# Side-chain swaps in a minibinder for NAD(P)H-quinone oxidoreductase subunit O

A tryptophan on a strand is the landmark of this site on NAD(P)H-quinone oxidoreductase subunit O from Acaryochloris marina. Facing it is a helical minibinder of 81 residues.

Target: MAVKKGSLVRIVPEKFENSVEAKASDRRLPPYVFEGTGEVLEIKGDYAQIQFRVPVPTVWLRVDQLEAA

Starting binder: SPPLTAEELEILLRNRLQFAGYEKISELQERYIQELVDANDNAEKMEKIMEQIRKDLNSEEEKPAFRAFLAIFRLWKEYNQ

The two are predicted to dock like this:
Amino acid sequence: MAVKKGSLVRIVPEKFENSVEAKASDRRLPPYVFEGTGEVLEIKGDYAQIQFRVPVPTVWLRVDQLEAA
Amino acid sequence: SPPLTAEELEILLRNRLQFAGYEKISELQERYIQELVDANDNAEKMEKIMEQIRKDLNSEEEKPAFRAFLAIFRLWKEYNQ
């Protein structure tokens, strides 16, 4: 499964929870973000920049924390 | 937990600044991100850079940015020390 710029993705909860990305967010990602999809805006190294459909800032998450929706 | 990589440190800083409301990361913020990333393996340099950030990001507009840098630095210390 290839996550690339323009892909629709969702967070894989068990891969995001307890990650350093989750800890660094300081609970700023509300739970309903995990129930929806986002669009990949950019790929950089191991990370993808995600624009979710809710009014939250874009976020960089590891590609391995994402799955095609 | 393994120490943070330079890539992880950079990405976490960017995420935290965006959550603080900075849709466009300023040239000064970019410079400090790079300085911290370059110093990733040197706690003494990291501390000195953070002190300079505190002095430079002191206006009301930049205090949320300072707090973002500080939050990630504290996480860095947890993972790298």

Every structure and effect described here is computed, not measured. Each candidate makes one or two swaps in the incumbent, the best binder so far, and is compared with it.

## 1. Candidate N15E+I72M

What happens to predicted binding when the binder carries N15E+I72M?

Result: It probably deteriorates. On binder helix 1, Glu15 keeps asparagine's hydrogen bond to the target's Trp60 backbone and adds a salt bridge to target Arg27. On helix 4, Met72 loses a faint contact with target Ala24. The binder also sits differently, and neither swap can be blamed alone.

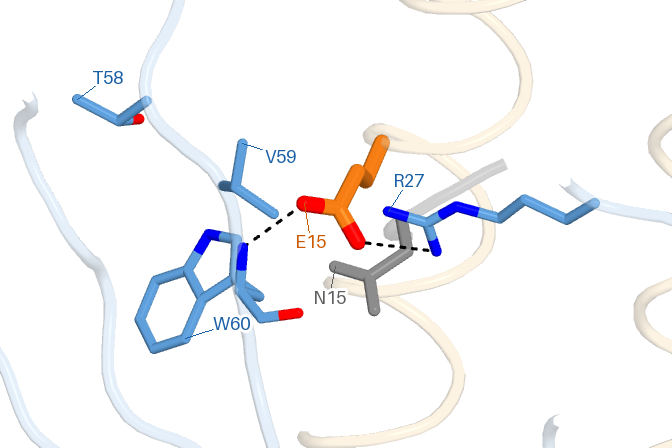
N15E, with the old side chain gray, the new one orange, and target Arg27, Val59 and Trp60 blue. The close-ups each come from a single predicted structure, whose polar contacts are dashed; a bond that most other predictions lack is treated as absent in the text.

## 2. Candidate I11V

Does I11V leave predicted binding better or worse than the incumbent's?

Result: Neither; it looks about equal, so the binder keeps Ile11. The smaller valine rests against the same target rings, Tyr47 and Trp60. Elsewhere, target Lys23 trades a hydrogen bond with binder Tyr79 for a salt bridge with binder Glu78.

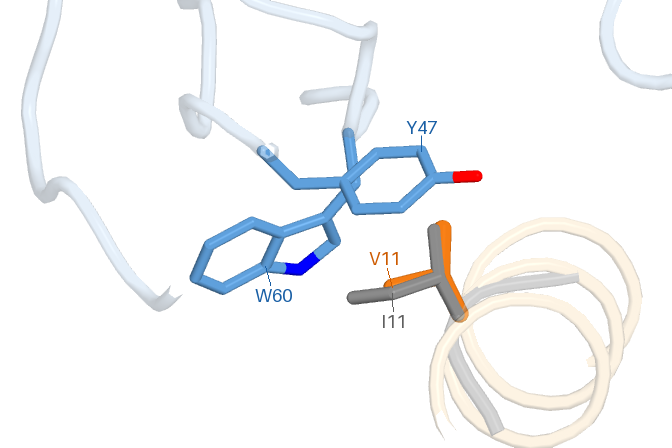
I11V beside target Tyr47 and Trp60.

## 3. Candidate Y79W

With Y79W, is the binder expected to become less sticky toward the target?

Result: Yes, less sticky. On binder helix 4, Tyr79 lies against target Val20 and hydrogen-bonds to target Lys23. Tryptophan lacks the hydroxyl and merely leans on that lysine. This may explain the decline, although helix 1 contacts also shift.

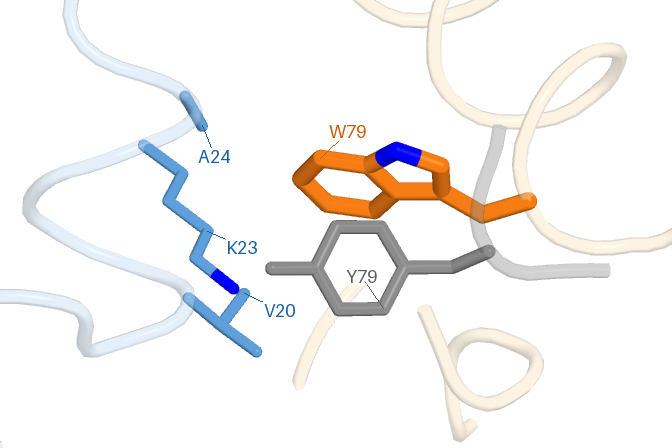
Y79W near target Val20, Lys23 and Ala24.

## 4. Candidate I11W

True or false: relative to the incumbent, I11W would favor predicted binding?

Result: False; it would strongly disfavor it. Binder Ile11 nestles against target Tyr47 and Trp60, whereas the tryptophan version cannot be placed reliably. Its rigid double ring may fit poorly here, but there are no dependable contacts to confirm that.

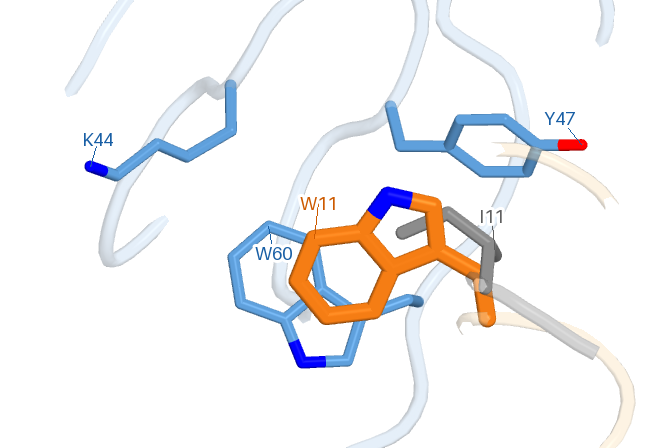
I11W with target Lys44, Tyr47 and Trp60.

## 5. Candidate E8A+F19Q

What happens to modelled binding with E8A+F19Q?

Result: It probably improves, making this the incumbent. Binder Ala8 gives up a salt bridge to target Arg62 but removes a negative charge near target Glu21. Binder Phe19 lay against target Arg28, Leu29, Pro57 and Val59; glutamine keeps the leucine contact and hydrogen-bonds to the target's Asp26 backbone. Less repulsion, a polar partner for that loop, or both could be responsible.

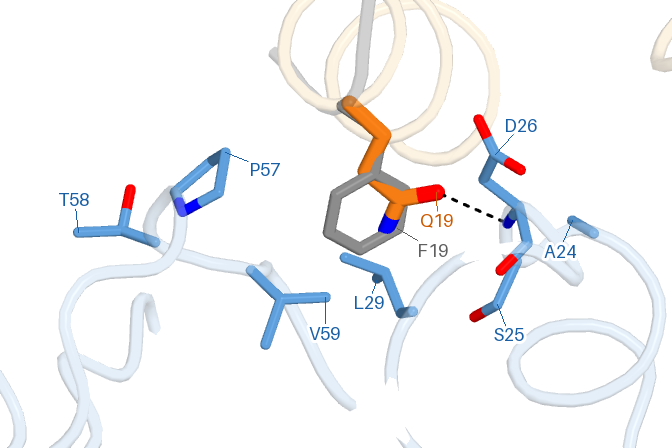
F19Q among target Asp26, Leu29, Pro57 and Val59.

## 6. Candidate N15F+E78V

Is binding predicted to be better or worse with N15F+E78V?

Result: Worse. Binder Phe15 still covers target Val59 and Trp60 and reaches Ser25, but cannot make asparagine's hydrogen bond. Binder Val78 forfeits the salt bridge to target Lys23. Either polar loss might matter.

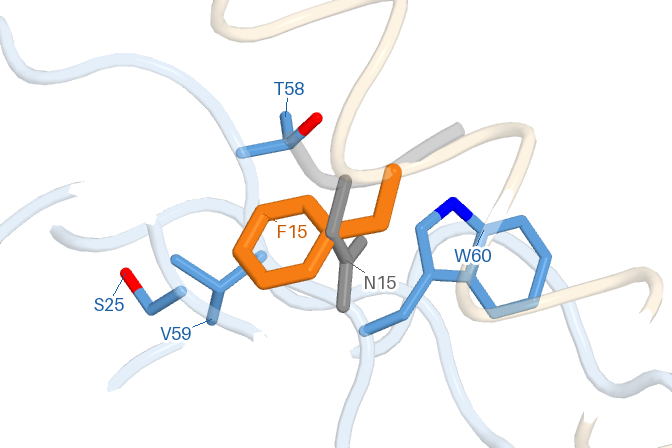
N15F beside target Ser25, Val59 and Trp60.

## 7. Candidate N15W+I72L

Does N15W+I72L make the modelled binder less sticky?

Result: No, about equally sticky, and the incumbent stays. Binder Trp15 loses the hydrogen bond to the target's Trp60 backbone while adding contact with target Ser25. Binder Leu72 only grazes target Ala24, where isoleucine sat snugly. The broad tryptophan ring may compensate for the missing bond.

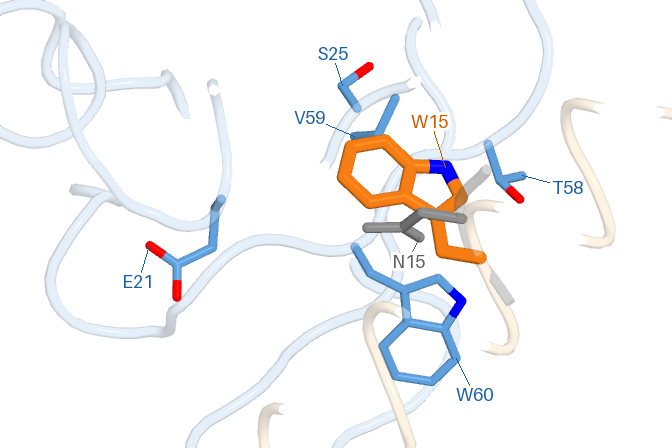
N15W near target Ser25, Val59 and Trp60.

## 8. Candidate R67E

True or false: R67E is expected to favor binding?

Result: False; predicted binding is essentially unaffected, and the swap is dropped. Neither arginine nor glutamate at this helix 4 position engages the target consistently, which may be why charge reversal is tolerated. Binder Glu7 loses contact with target Asp46 and Tyr47 at no apparent cost.

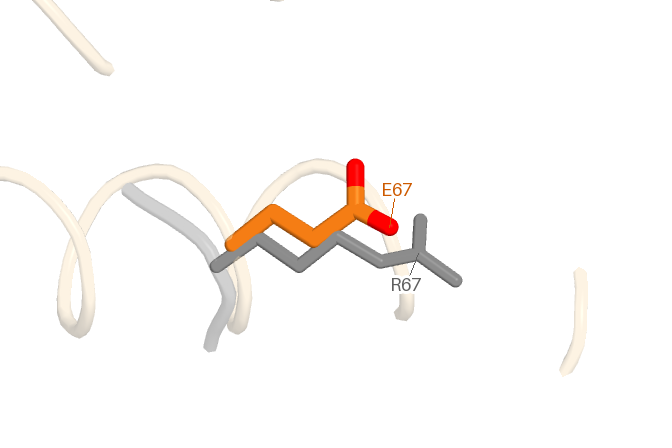
R67E, with no target residue near enough to draw.

## 9. Candidate A8Y+N15L

How does predicted binding respond to A8Y+N15L?

Result: It probably deteriorates sharply. The incumbent's Ala8 brushes target Tyr47, and its Asn15 bonds to the target's Trp60 backbone. The candidate has no trustworthy placement, so crowding by tyrosine and leucine's lack of a polar group remain guesses.

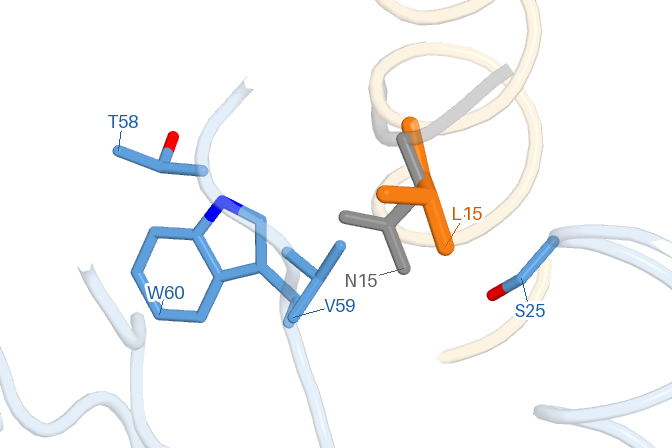
N15L with target Ser25, Val59 and Trp60.

## 10. Candidate I11V

With E8A+F19Q in place, does I11V leave computed binding better or worse?

Result: Better, and it becomes the incumbent. Binder Val11 retains the contacts with target Tyr47 and Trp60. Nearby, binder Ala8 settles against that tyrosine, binder Glu7 meets target Gly45, and binder Arg16 gains a salt bridge to target Asp26. The same swap was neutral earlier, so valine may help seat the helix only in this new background.

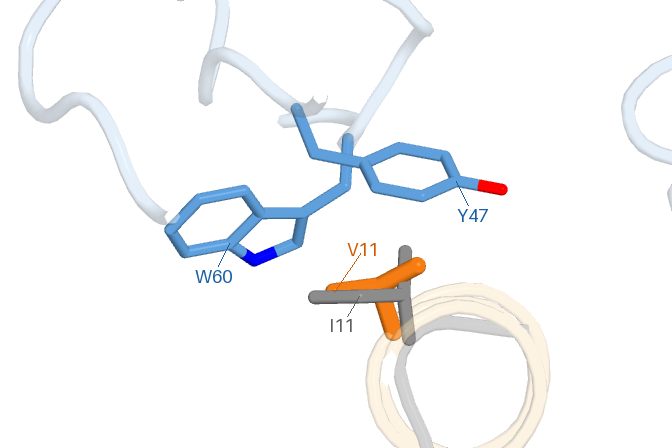
I11V next to target Tyr47 and Trp60.

## 11. Candidate Q19W+N42S

Is the binder predicted to lose stickiness with Q19W+N42S?

Result: Yes, it is less sticky. Binder Gln19 hydrogen-bonds to the target's Ser25 and Asp26 backbone; tryptophan instead lies against target Arg27, Leu29 and Pro57. Binder loop position 42 makes no lasting target contact either way, so the lost bonds are the likelier cause, though this is not isolated.

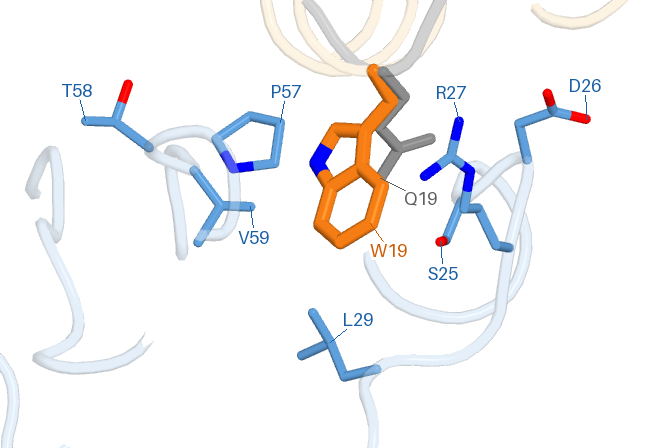
Q19W among target Ser25, Asp26, Arg27, Leu29 and Pro57.

## 12. Candidate N15W+R16I

True or false: N15W+R16I would favor modelled binding?

Result: False; it would greatly disfavor it. No reliable bound arrangement emerges. In the incumbent, Asn15 bonds to the target's Trp60 backbone, while binder Arg16 bonds to the target's Ala24 backbone and pairs with its Asp26. N15W was tolerated in candidate 7, which casts suspicion on R16I without proving it responsible.

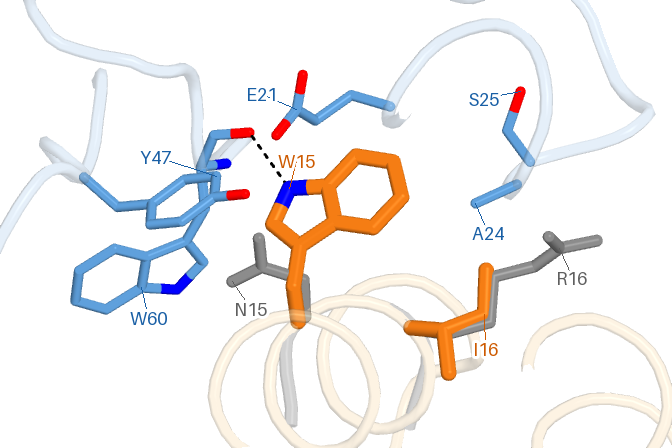
N15W+R16I, with the old binder overlaid on the new pose, near target Ala24, Ser25 and Trp60.

## 13. Candidate Q18N+E78Y

What becomes of predicted binding with Q18N+E78Y?

Result: It probably stays level, so neither swap is kept. Binder Gln18 hydrogen-bonds to target Thr58, and the shorter asparagine bonds to that residue's backbone. Binder Tyr78 loses what is by now a marginal contact with target Lys23, plausibly a small sacrifice.

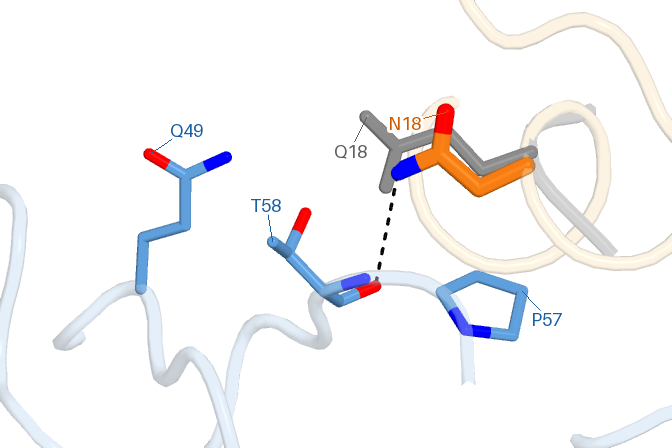
Q18N beside target Gln49, Pro57 and Thr58.

## 14. Candidate Q18A+I53V

Does Q18A+I53V leave expected binding better or worse?

Result: Slightly better, and both swaps enter the incumbent. Binder Ala18 gives up the hydrogen bond to target Thr58, only skimming it and neighbouring Pro57. Position 53, on binder helix 3, has no persistent target contact before or after. The contacts do not explain this small gain.

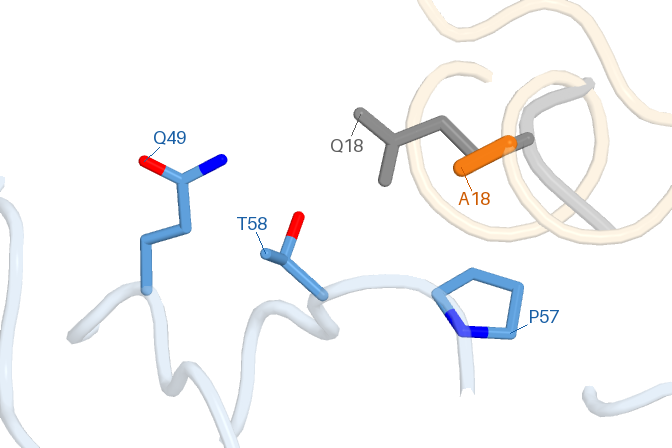
Q18A near target Gln49, Pro57 and Thr58.

## 15. Candidate V11Y

With V11Y, does the modelled binder become less sticky?

Result: No, about equally sticky, so valine stays. Binder Tyr11 still meets target Tyr47 and Trp60 and also reaches target Lys44, which loses its salt bridge to binder Glu10. Gains and losses may cancel, and bulk alone seems not to rule out a residue here.

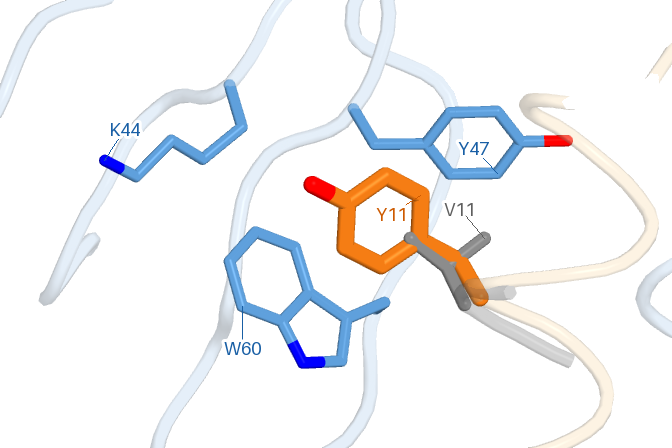
V11Y with target Lys44, Tyr47 and Trp60.

## What the target wants

The best design is candidate 14, carrying E8A+I11V+Q18A+F19Q+I53V. Its predicted binding is far better than the starting binder's, and its interface is modelled with confidence.

Final binder: SPPLTAEALEVLLRNRLAQAGYEKISELQERYIQELVDANDNAEKMEKIMEQVRKDLNSEEEKPAFRAFLAIFRLWKEYNQ

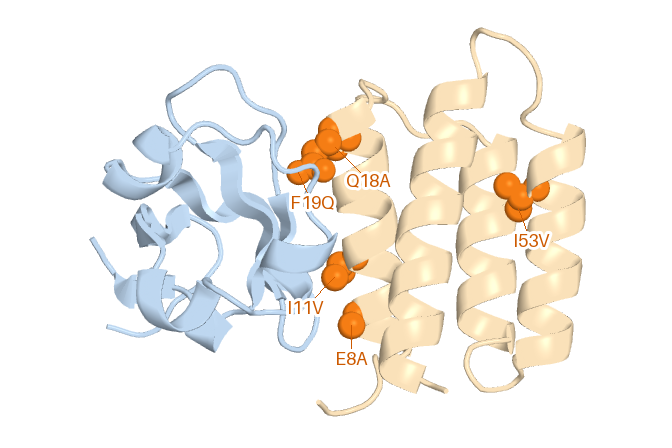
The final complex, with the target pale blue, the binder pale orange, and side chains that differ from the start as orange spheres.

The predictions favor an interface carried by binder helix 1. Compact Ala8 and Val11 suit target Tyr47, with the valine also meeting target Trp60, while binder Leu12 covers target Val20, Glu21 and Ala24. Polar side chains reach the target's backbone: binder Asn15, Arg16 and Gln19 bond to target Trp60, Ala24 and Asp26, respectively. Alanine suffices at binder position 18. On helix 4, Leu75 and Tyr79 supply hydrophobic contact with target Val20, and binder Glu78 pairs with target Lys23.

The predictions disfavor tryptophan at binder positions 11 and 79. Evidence from paired swaps also cautions against tryptophan at 19 and against removing Arg16, and no candidate that replaces Asn15 comes out ahead.